# Reading a nanobody interface on an Acinetobacter AHH domain protein

The surface at issue is a largely helical patch on an AHH domain-containing protein from Acinetobacter. Leucine, valine and isoleucine side chains lie among glutamates and glutamines, with loops alongside. A nanobody covers this patch with its three CDR loops and part of its framework. All structures and binding effects described here come from computation, and none has been measured.

Target sequence: MVWIDPFGLTCKSWLAKALDAGHTIPSDMTRPHGHHIVFKGKFEKTAYAPYVNKSKSILKKYGIDPVNDPANLMIANNGQGVHTVENAKKVSVELTKADREISSAVKCEQITVAQSKVLMRAELQIIGQKFLEVIDNGFVA

Starting nanobody: QVQLVESGGGLVQAGGSLRLSCAASGFTFSILIMAWYRQAPGKEREWVAAIRTYIGSTKYADSVKGRFTISRDNAKNTVYLQMNSLKPEDTAVYYCYVLDLNEYWGQGTQVTVSA

Predicted structure:
């Protein structure tokens, strides 16, 4: 039995989880927080729903838990304009394209199922960087 | 054992060109992605360009589109980054990245673009 941290570090913040996954806080970032590339929670409803739910189903197909998996995290400035329907749509479009390309490669035996899971994790980080402006580096474990 | 050997970095004036190389060897699994990342002082590492070897396509960050070209020599298992019209903002350590079932990173090569 390993030591249990008396401060309850088992309930780490999203920022702490992103740091554990190898992300770094840029020296010029003033309000860093852990950001979900595919949005979670309340964004599964309303105008976001078609895009967020499609994106979540794709992540789950590749074994990526949209809430807890570090592959769906980046460090971003805590600010306005990140959680828009347009950004959710852009992420959904890119994930759908990646899913189609990767699924075709698995079906045509160009890659294995194991390779497809690793690949989708890498693609998700690239997608996050493309559309979340202040977020760079997606070191995918 | 897996090795990534980077070369081609250096000092160049704005508007100039450099060609980075990364020789990759020792992989037992199929390479899925070969890519370049960069990290400027005080900034996070950012993706620059990638070849998706599993579908034969390339992708670029918006900041380098039209100026940088990623290419691959399949016979030598080497990936290149041709960097044209360089700007001081391109100053960074450039890292080679290769994905098979694991991620591999090069040691980095410095690119410095003077005004």
């Amino acid at each position: 039995m390993v030591w249990i941290d008396p401060f309850g570090l088992t309930c780490k913040s999203w920022l702490a989880k992103a740091l554990d996954a190898g992300h770094t806080i840029p020296s010029d970032m003033t309000r860093p927080h852990g950001h979900h590339i595919v949005f979670k929670g309340k964004f599964e409803k309303t105008a976001y729903a078609p895009y967020v739910n499609k994106s979540k189903s794709i992540l789950k197909k590749y074994g990526i838990d949209p809430v807890n998996d570090p592959a769906n995290l980046m460090i971003a400035n805590n600010g306005q304009g990140v959680h828009t329907v347009e950004n959710a749509k852009k992420v959904s479009v890119e994930l759908t394209k990646a899913d189609r390309e990767i699924s075709s490669a698995v079906k045509c035996e160009q890659i294995t199922v194991a390779q497809s899971k690793v690949l989708m994790r890498a693609e998700l980080q690239i997608i996050g960087q493309k559309f979340l402006e202040v977020i760079d580096n997606g070191f995918v474990a | 054992q897996v090795q990534l050997v980077e070369s081609g970095g250096g000092l160049v004036q704005a508007g100039g060109s450099l060609r980075l190389s990364c020789a990759a060897s020792g992989f037992t699994f199929s390479i899925l992605i070969m890519a370049w990342y960069r990290q400027a002082p005080g900034k996070e590492r950012e993706w620059v360009a990638a070849i998706r070897t599993y579908i034969g396509s390339t992708k670029y960050a918006d900041s380098v589109k039209g100026r940088f070209t990623i290419s691959r020599d399949n016979a030598k298992n080497t990936v290149y980054l041709q960097m044209n019209s360089l700007k001081p903002e391109d100053t960074a350590v450039y890292y080679c990245y290769v994905l098979d079932l694991n991620e591999y990173w090069g040691q980095g090569t410095q690119v410095t673009v003077s005004a």

Residues are numbered sequentially along each chain, without an antibody numbering scheme. At the outset, binder L32, I33, Y54 and L99 gather around target L119, while binder R52 pairs with target E123. Every substitution is in the nanobody, and each variant is compared with the parent sequence, the best design up to that point.

## R52Y and L101V

Together, R52Y in CDR2 and L101V in CDR3 are predicted to improve binding. The arginine forms a salt bridge with target E123. Tyrosine replaces it with a hydrogen bond and also packs against target L119, plausibly suiting a spot where polar and greasy surfaces meet. Valine gives up leucine's contact with target Q115 and only grazes V118. Binder R45 and Y54 gain backbone hydrogen bonds to target Q129 and Q110, respectively, though Y54 leaves target I102. Neither substitution can be credited alone, and both enter the parent sequence.

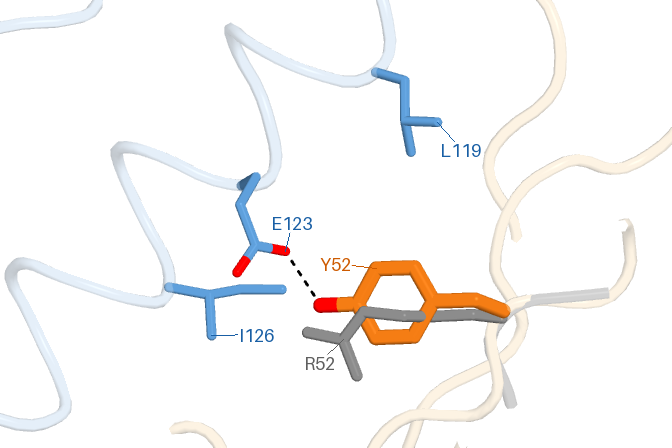
R52Y beside target L119, E123 and I126, with the old side chain gray, the new one orange and target residues blue. Dashes in these pictures mark polar contacts in a single prediction; the text counts only contacts that most of the models share.

## Y52H

Y52H is predicted to weaken binding sharply. No reliable binding arrangement emerges, so the histidine's contacts are unknown. Its smaller, more polar ring may be unable to cover target L119 while reaching E123 as tyrosine does.

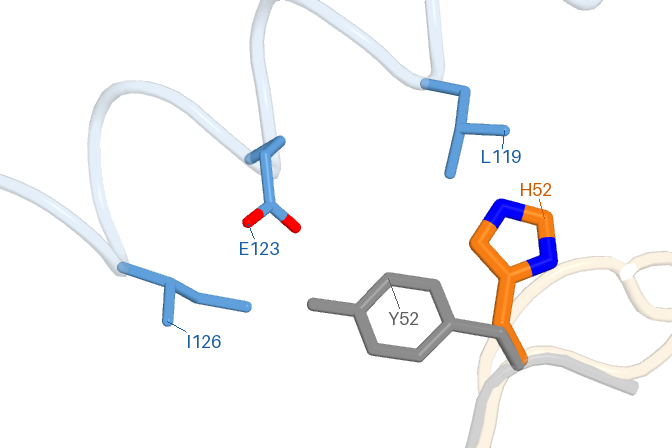
Y52H overlaid on the parent's pose, near target L119, E123 and I126.

## I33K and Y52W

With I33K in CDR1 and Y52W, predicted affinity is much lower, and the complex cannot be modelled with confidence. Lysine puts a charge where isoleucine touches target L119, and tryptophan adds bulk while removing the hydroxyl available to target E123. Either could be responsible.

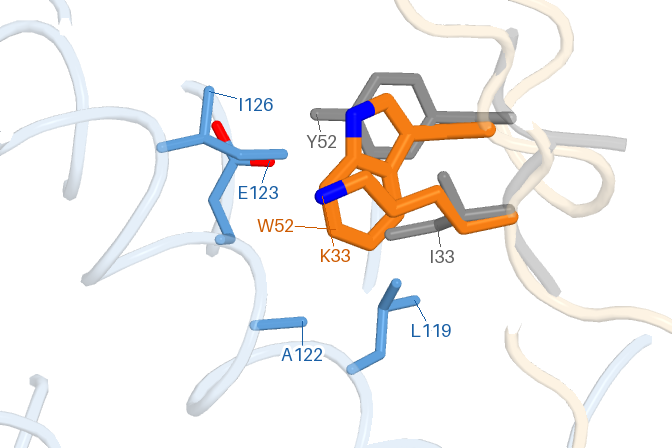
Y52W and I33K overlaid on the parent's pose, with target L119, A122, E123 and I126.

## S30T and I33Y

The CDR1 pair S30T and I33Y is predicted to be neutral. Threonine brushes target Q115 just as serine does. Tyrosine trades isoleucine's contact with target L119 for one with I126, and binder R45 loses its hydrogen bond. Position 33 seems to have room for a different shape, but the parent sequence stays.

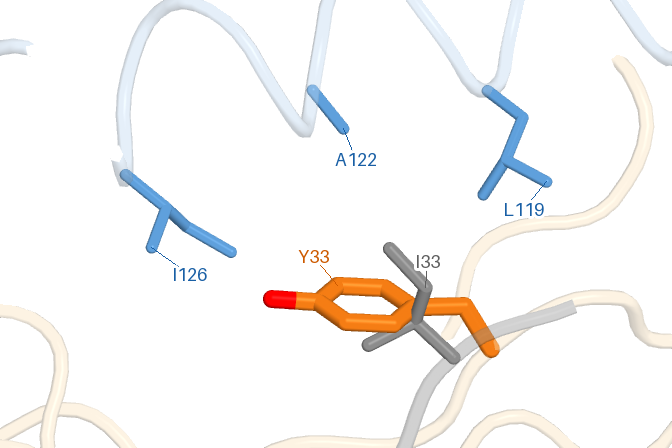
I33Y next to target L119, A122 and I126.

## L32F and I33L

Combining L32F with I33L is predicted to impair binding. Phenylalanine keeps leucine's contacts with target Q115 and L119 and adds V118, while L33 still rests on target L119. Binder Y54 gains packing with target Q110, and binder R45 loses its hydrogen bond. That bond also disappears in the neutral variant above, so the contacts offer no clear explanation.

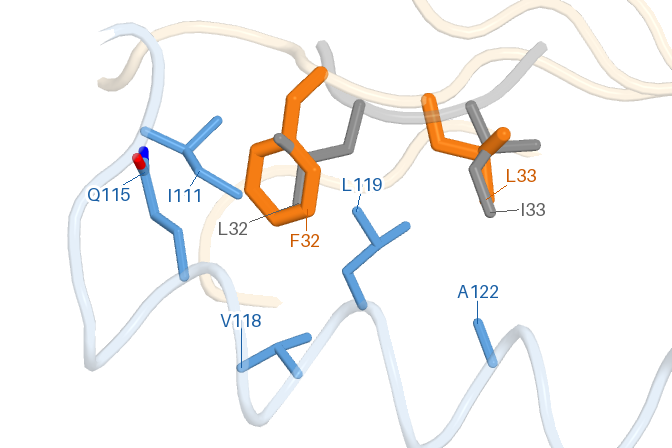
L32F and I33L among target I111, Q115, V118, L119 and A122.

## L99M

The CDR3 substitution L99M is predicted to be strongly deleterious. Leucine sits against target V118 and L119, whereas the methionine variant has no dependable placement. Both side chains are hydrophobic, which suggests that leucine's particular shape matters here.

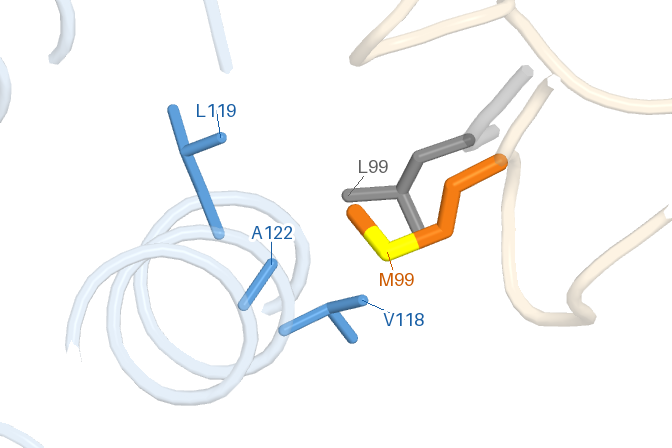
L99M near target V118, L119 and A122.

## Y97R and L99I

A variant carrying Y97R and L99I, both in CDR3, is predicted to bind worse. The nanobody shifts, and I99 meets target A122 and I126 in place of V118 and L119. Position 97 stays peripheral, its faint contact moving from target A122 to Q129.

Binder L32, I33 and Y37 find new contacts, but binder G42 loses its backbone-to-backbone bond with target S27, and binder R45 and W47 lose theirs to target Q129. Those framework losses may outweigh the gains, though either substitution could cause the shift.

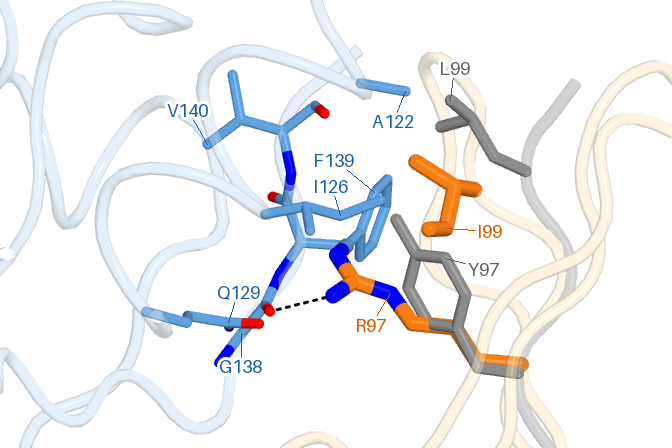
L99I and Y97R, with the old binder overlaid on the new pose, near target A122, I126, Q129 and F139.

## L32R

L32R is predicted to impair binding severely. Leucine lies against target Q115 and L119, and with arginine there is no trustworthy model of the complex. A long, charged side chain is probably hard to accommodate on this uncharged stretch.

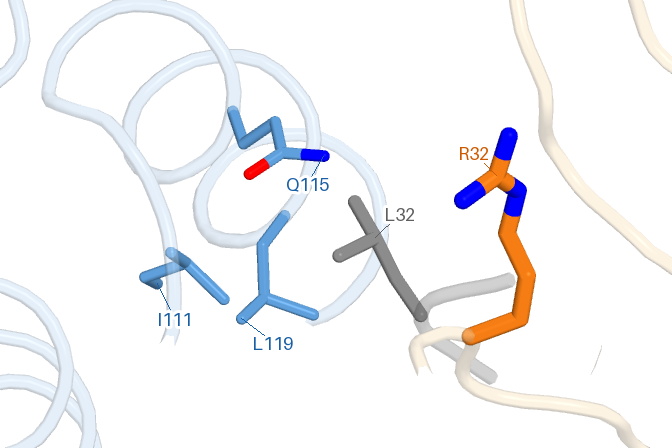
L32R overlaid on the parent's pose, beside target I111, Q115 and L119.

## Y97F

Y97F leaves predicted affinity essentially unchanged. Tyrosine only skims target A122, and phenylalanine makes no consistent contact. The hydroxyl appears dispensable, but removing it brings no advantage and the tyrosine is kept.

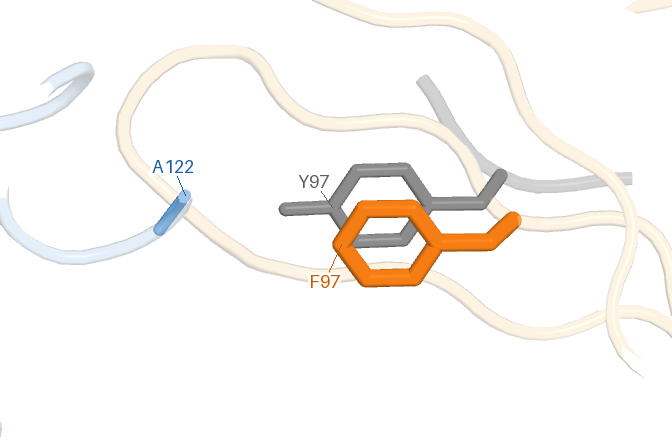
Y97F near target A122.

## S30Y and Y52A

S30Y with Y52A is predicted to bind far worse, and no convincing complex results. Alanine lacks the ring and hydroxyl that engage target L119 and E123, a likely cost given the histidine result. However, the new bulk at binder position 30, near target Q115, could also contribute.

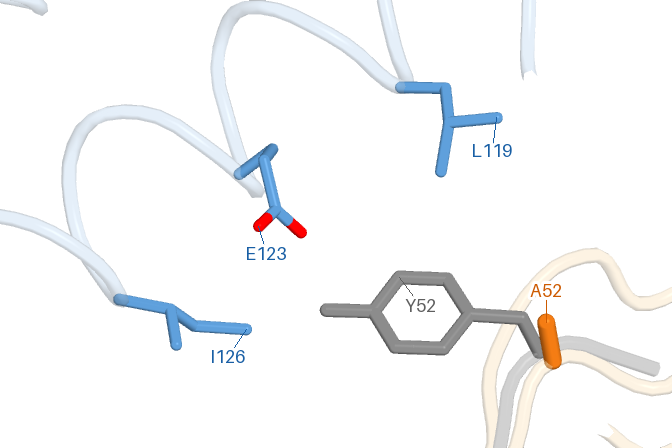
Y52A overlaid on the parent's pose, facing target L119, E123 and I126.

## L32Y and Y54F

Predicted affinity drops steeply with L32Y and the CDR2 substitution Y54F. In the parent, Y54 packs against target A105, I111 and L119 and makes a backbone hydrogen bond with Q110. Phenylalanine retains the ring without its hydroxyl, while Y32 brings a larger group toward target Q115 and L119. The variant's placement is too uncertain to tell these effects apart.

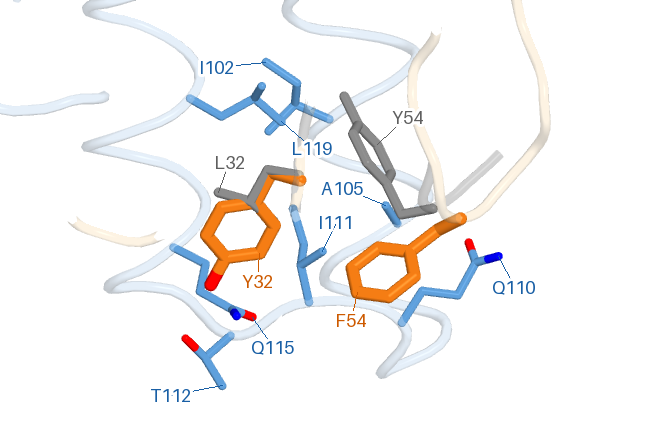
Y54F and L32Y overlaid on the parent's pose, with target A105, Q110, I111, Q115 and L119.

## D100G

In CDR3, D100G is predicted to be neutral. Aspartate and glycine both make only glancing contact with target V118, so the acidic group seems to add little. Binder R45 again loses its hydrogen bond, and the substitution is not retained.

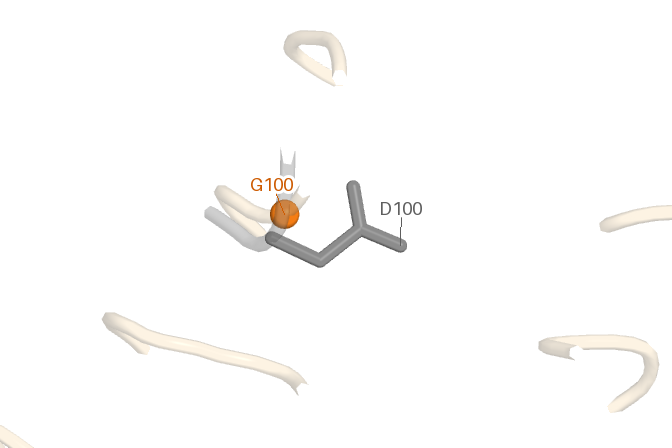
D100G, with no target residue close enough to be drawn.

## I55T and D100L

I55T in CDR2, paired with D100L, is predicted to weaken binding greatly. The model no longer settles on a credible arrangement. Threonine shrinks the nonpolar surface that isoleucine presents to target E101, and leucine places a greasy group at the interface's edge. Tolerance of glycine at position 100 does not establish tolerance of leucine, so the cause remains open.

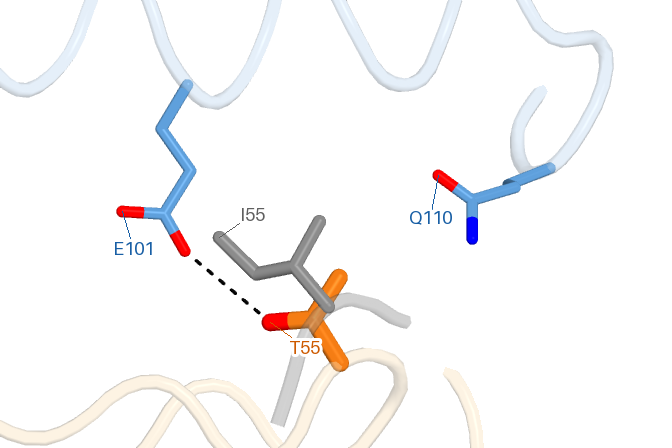
I55T beside target E101 and Q110.

## I33Q and G56D

I33Q and the CDR2 substitution G56D are jointly predicted to be beneficial. Glutamine gives up isoleucine's packing on target L119 and lightly touches A122, E123 and I126, a mixed surface that may suit a neutral polar group. Position 56 has no persistent target contact before or after.

The clearer gains lie elsewhere: binder L32 reaches target V118, and binder K59 forms a salt bridge with target E101. The benefit may therefore be indirect, and it cannot be assigned to either substitution. Both join the parent sequence.

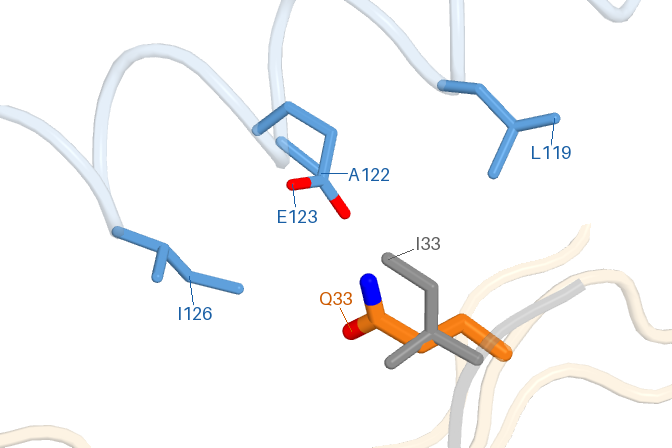
I33Q alongside target L119, A122, E123 and I126.

## Y54Q

Y54Q is predicted to weaken binding. Glutamine keeps contact with target I111 but loses tyrosine's packing on A105 and L119 and the backbone hydrogen bond with Q110. Binder L32 also leaves target L119, and binder K59 loses a salt bridge to target E123. New contacts from binder I55 and S57 apparently do not compensate. A broad ring probably fills this space better than a slender amide.

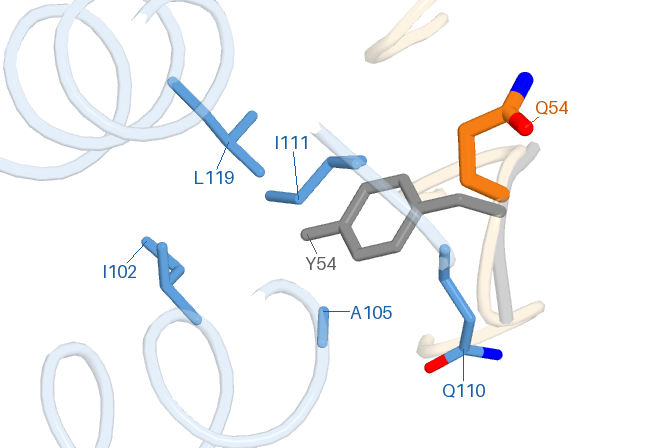
Y54Q among target I102, A105, Q110, I111 and L119.

## L32V

L32V is predicted to strengthen binding. The smaller valine releases target V118 and L119, keeps Q115 and picks up I111. Binder S30 now hydrogen-bonds to target Q115, and binder Q33 packs against target L119. Binder E44 loses its packing on target P26, and binder K59 its salt bridge to target E101.

A compact side chain may let CDR1 settle more snugly, consistent with the poorer predictions for variants bearing phenylalanine, tyrosine or arginine here. L32V is carried forward.

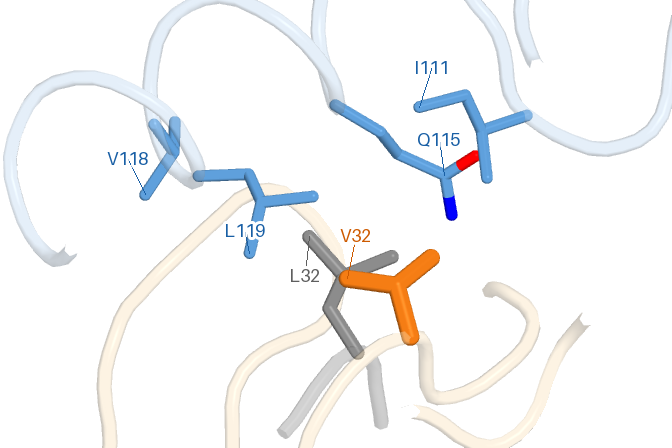
L32V near target I111, Q115, V118 and L119.

## I55S and L99V

With I55S and L99V, the nanobody is predicted to bind much worse, and its position on the target is unresolved. In this parent, I55 only brushes target Q110, while L99 packs against target V118 and L119. Valine may be too short to replace that packing, although serine's contribution cannot be excluded.

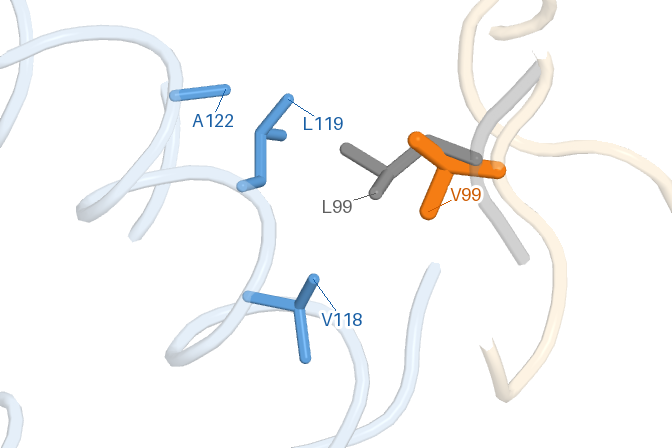
L99V overlaid on the parent's pose, with target V118, L119 and A122.

## What this target wants from a binder

The best design combines L32V, I33Q, R52Y, G56D and L101V. Its predicted affinity is far higher than that of the starting nanobody, with moderate confidence in the modelled interface.

Final nanobody: QVQLVESGGGLVQAGGSLRLSCAASGFTFSIVQMAWYRQAPGKEREWVAAIYTYIDSTKYADSVKGRFTISRDNAKNTVYLQMNSLKPEDTAVYYCYVLDVNEYWGQGTQVTVSA

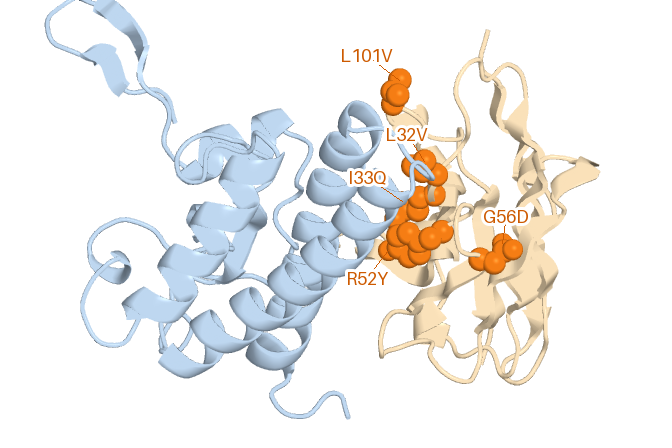
The final complex, with the target pale blue, the binder pale orange and side chains that differ from the start as orange spheres.

The predictions favor well-fitted hydrophobic packing around target L119. Binder L99 covers it together with V118, and binder Y52 bridges it to E123 using a ring and a hydrogen bond. Binder Y54 spreads across target A105, Q110, I111 and L119.

In CDR1, they favor a small hydrophobic residue at 32, with S30 bonding to target Q115. Position 33 accommodates uncharged side chains of several shapes, including the retained glutamine. The framework extends the interface: binder Q39, G42, K43 and E44 engage the target loop from H23 to D28, and binder W47 meets target I126 and Q129. Binder K59 supplies a salt bridge to target E123.

The predictions argue against bulk or positive charge at binder position 32, against replacing Y52 or Y54, and against even conservative substitutions of L99. Small polar residues at 55 also look risky, though they appear only in paired substitutions. Positions 97 and 100 tolerate phenylalanine and glycine, respectively, but neither substitution offers a predicted gain.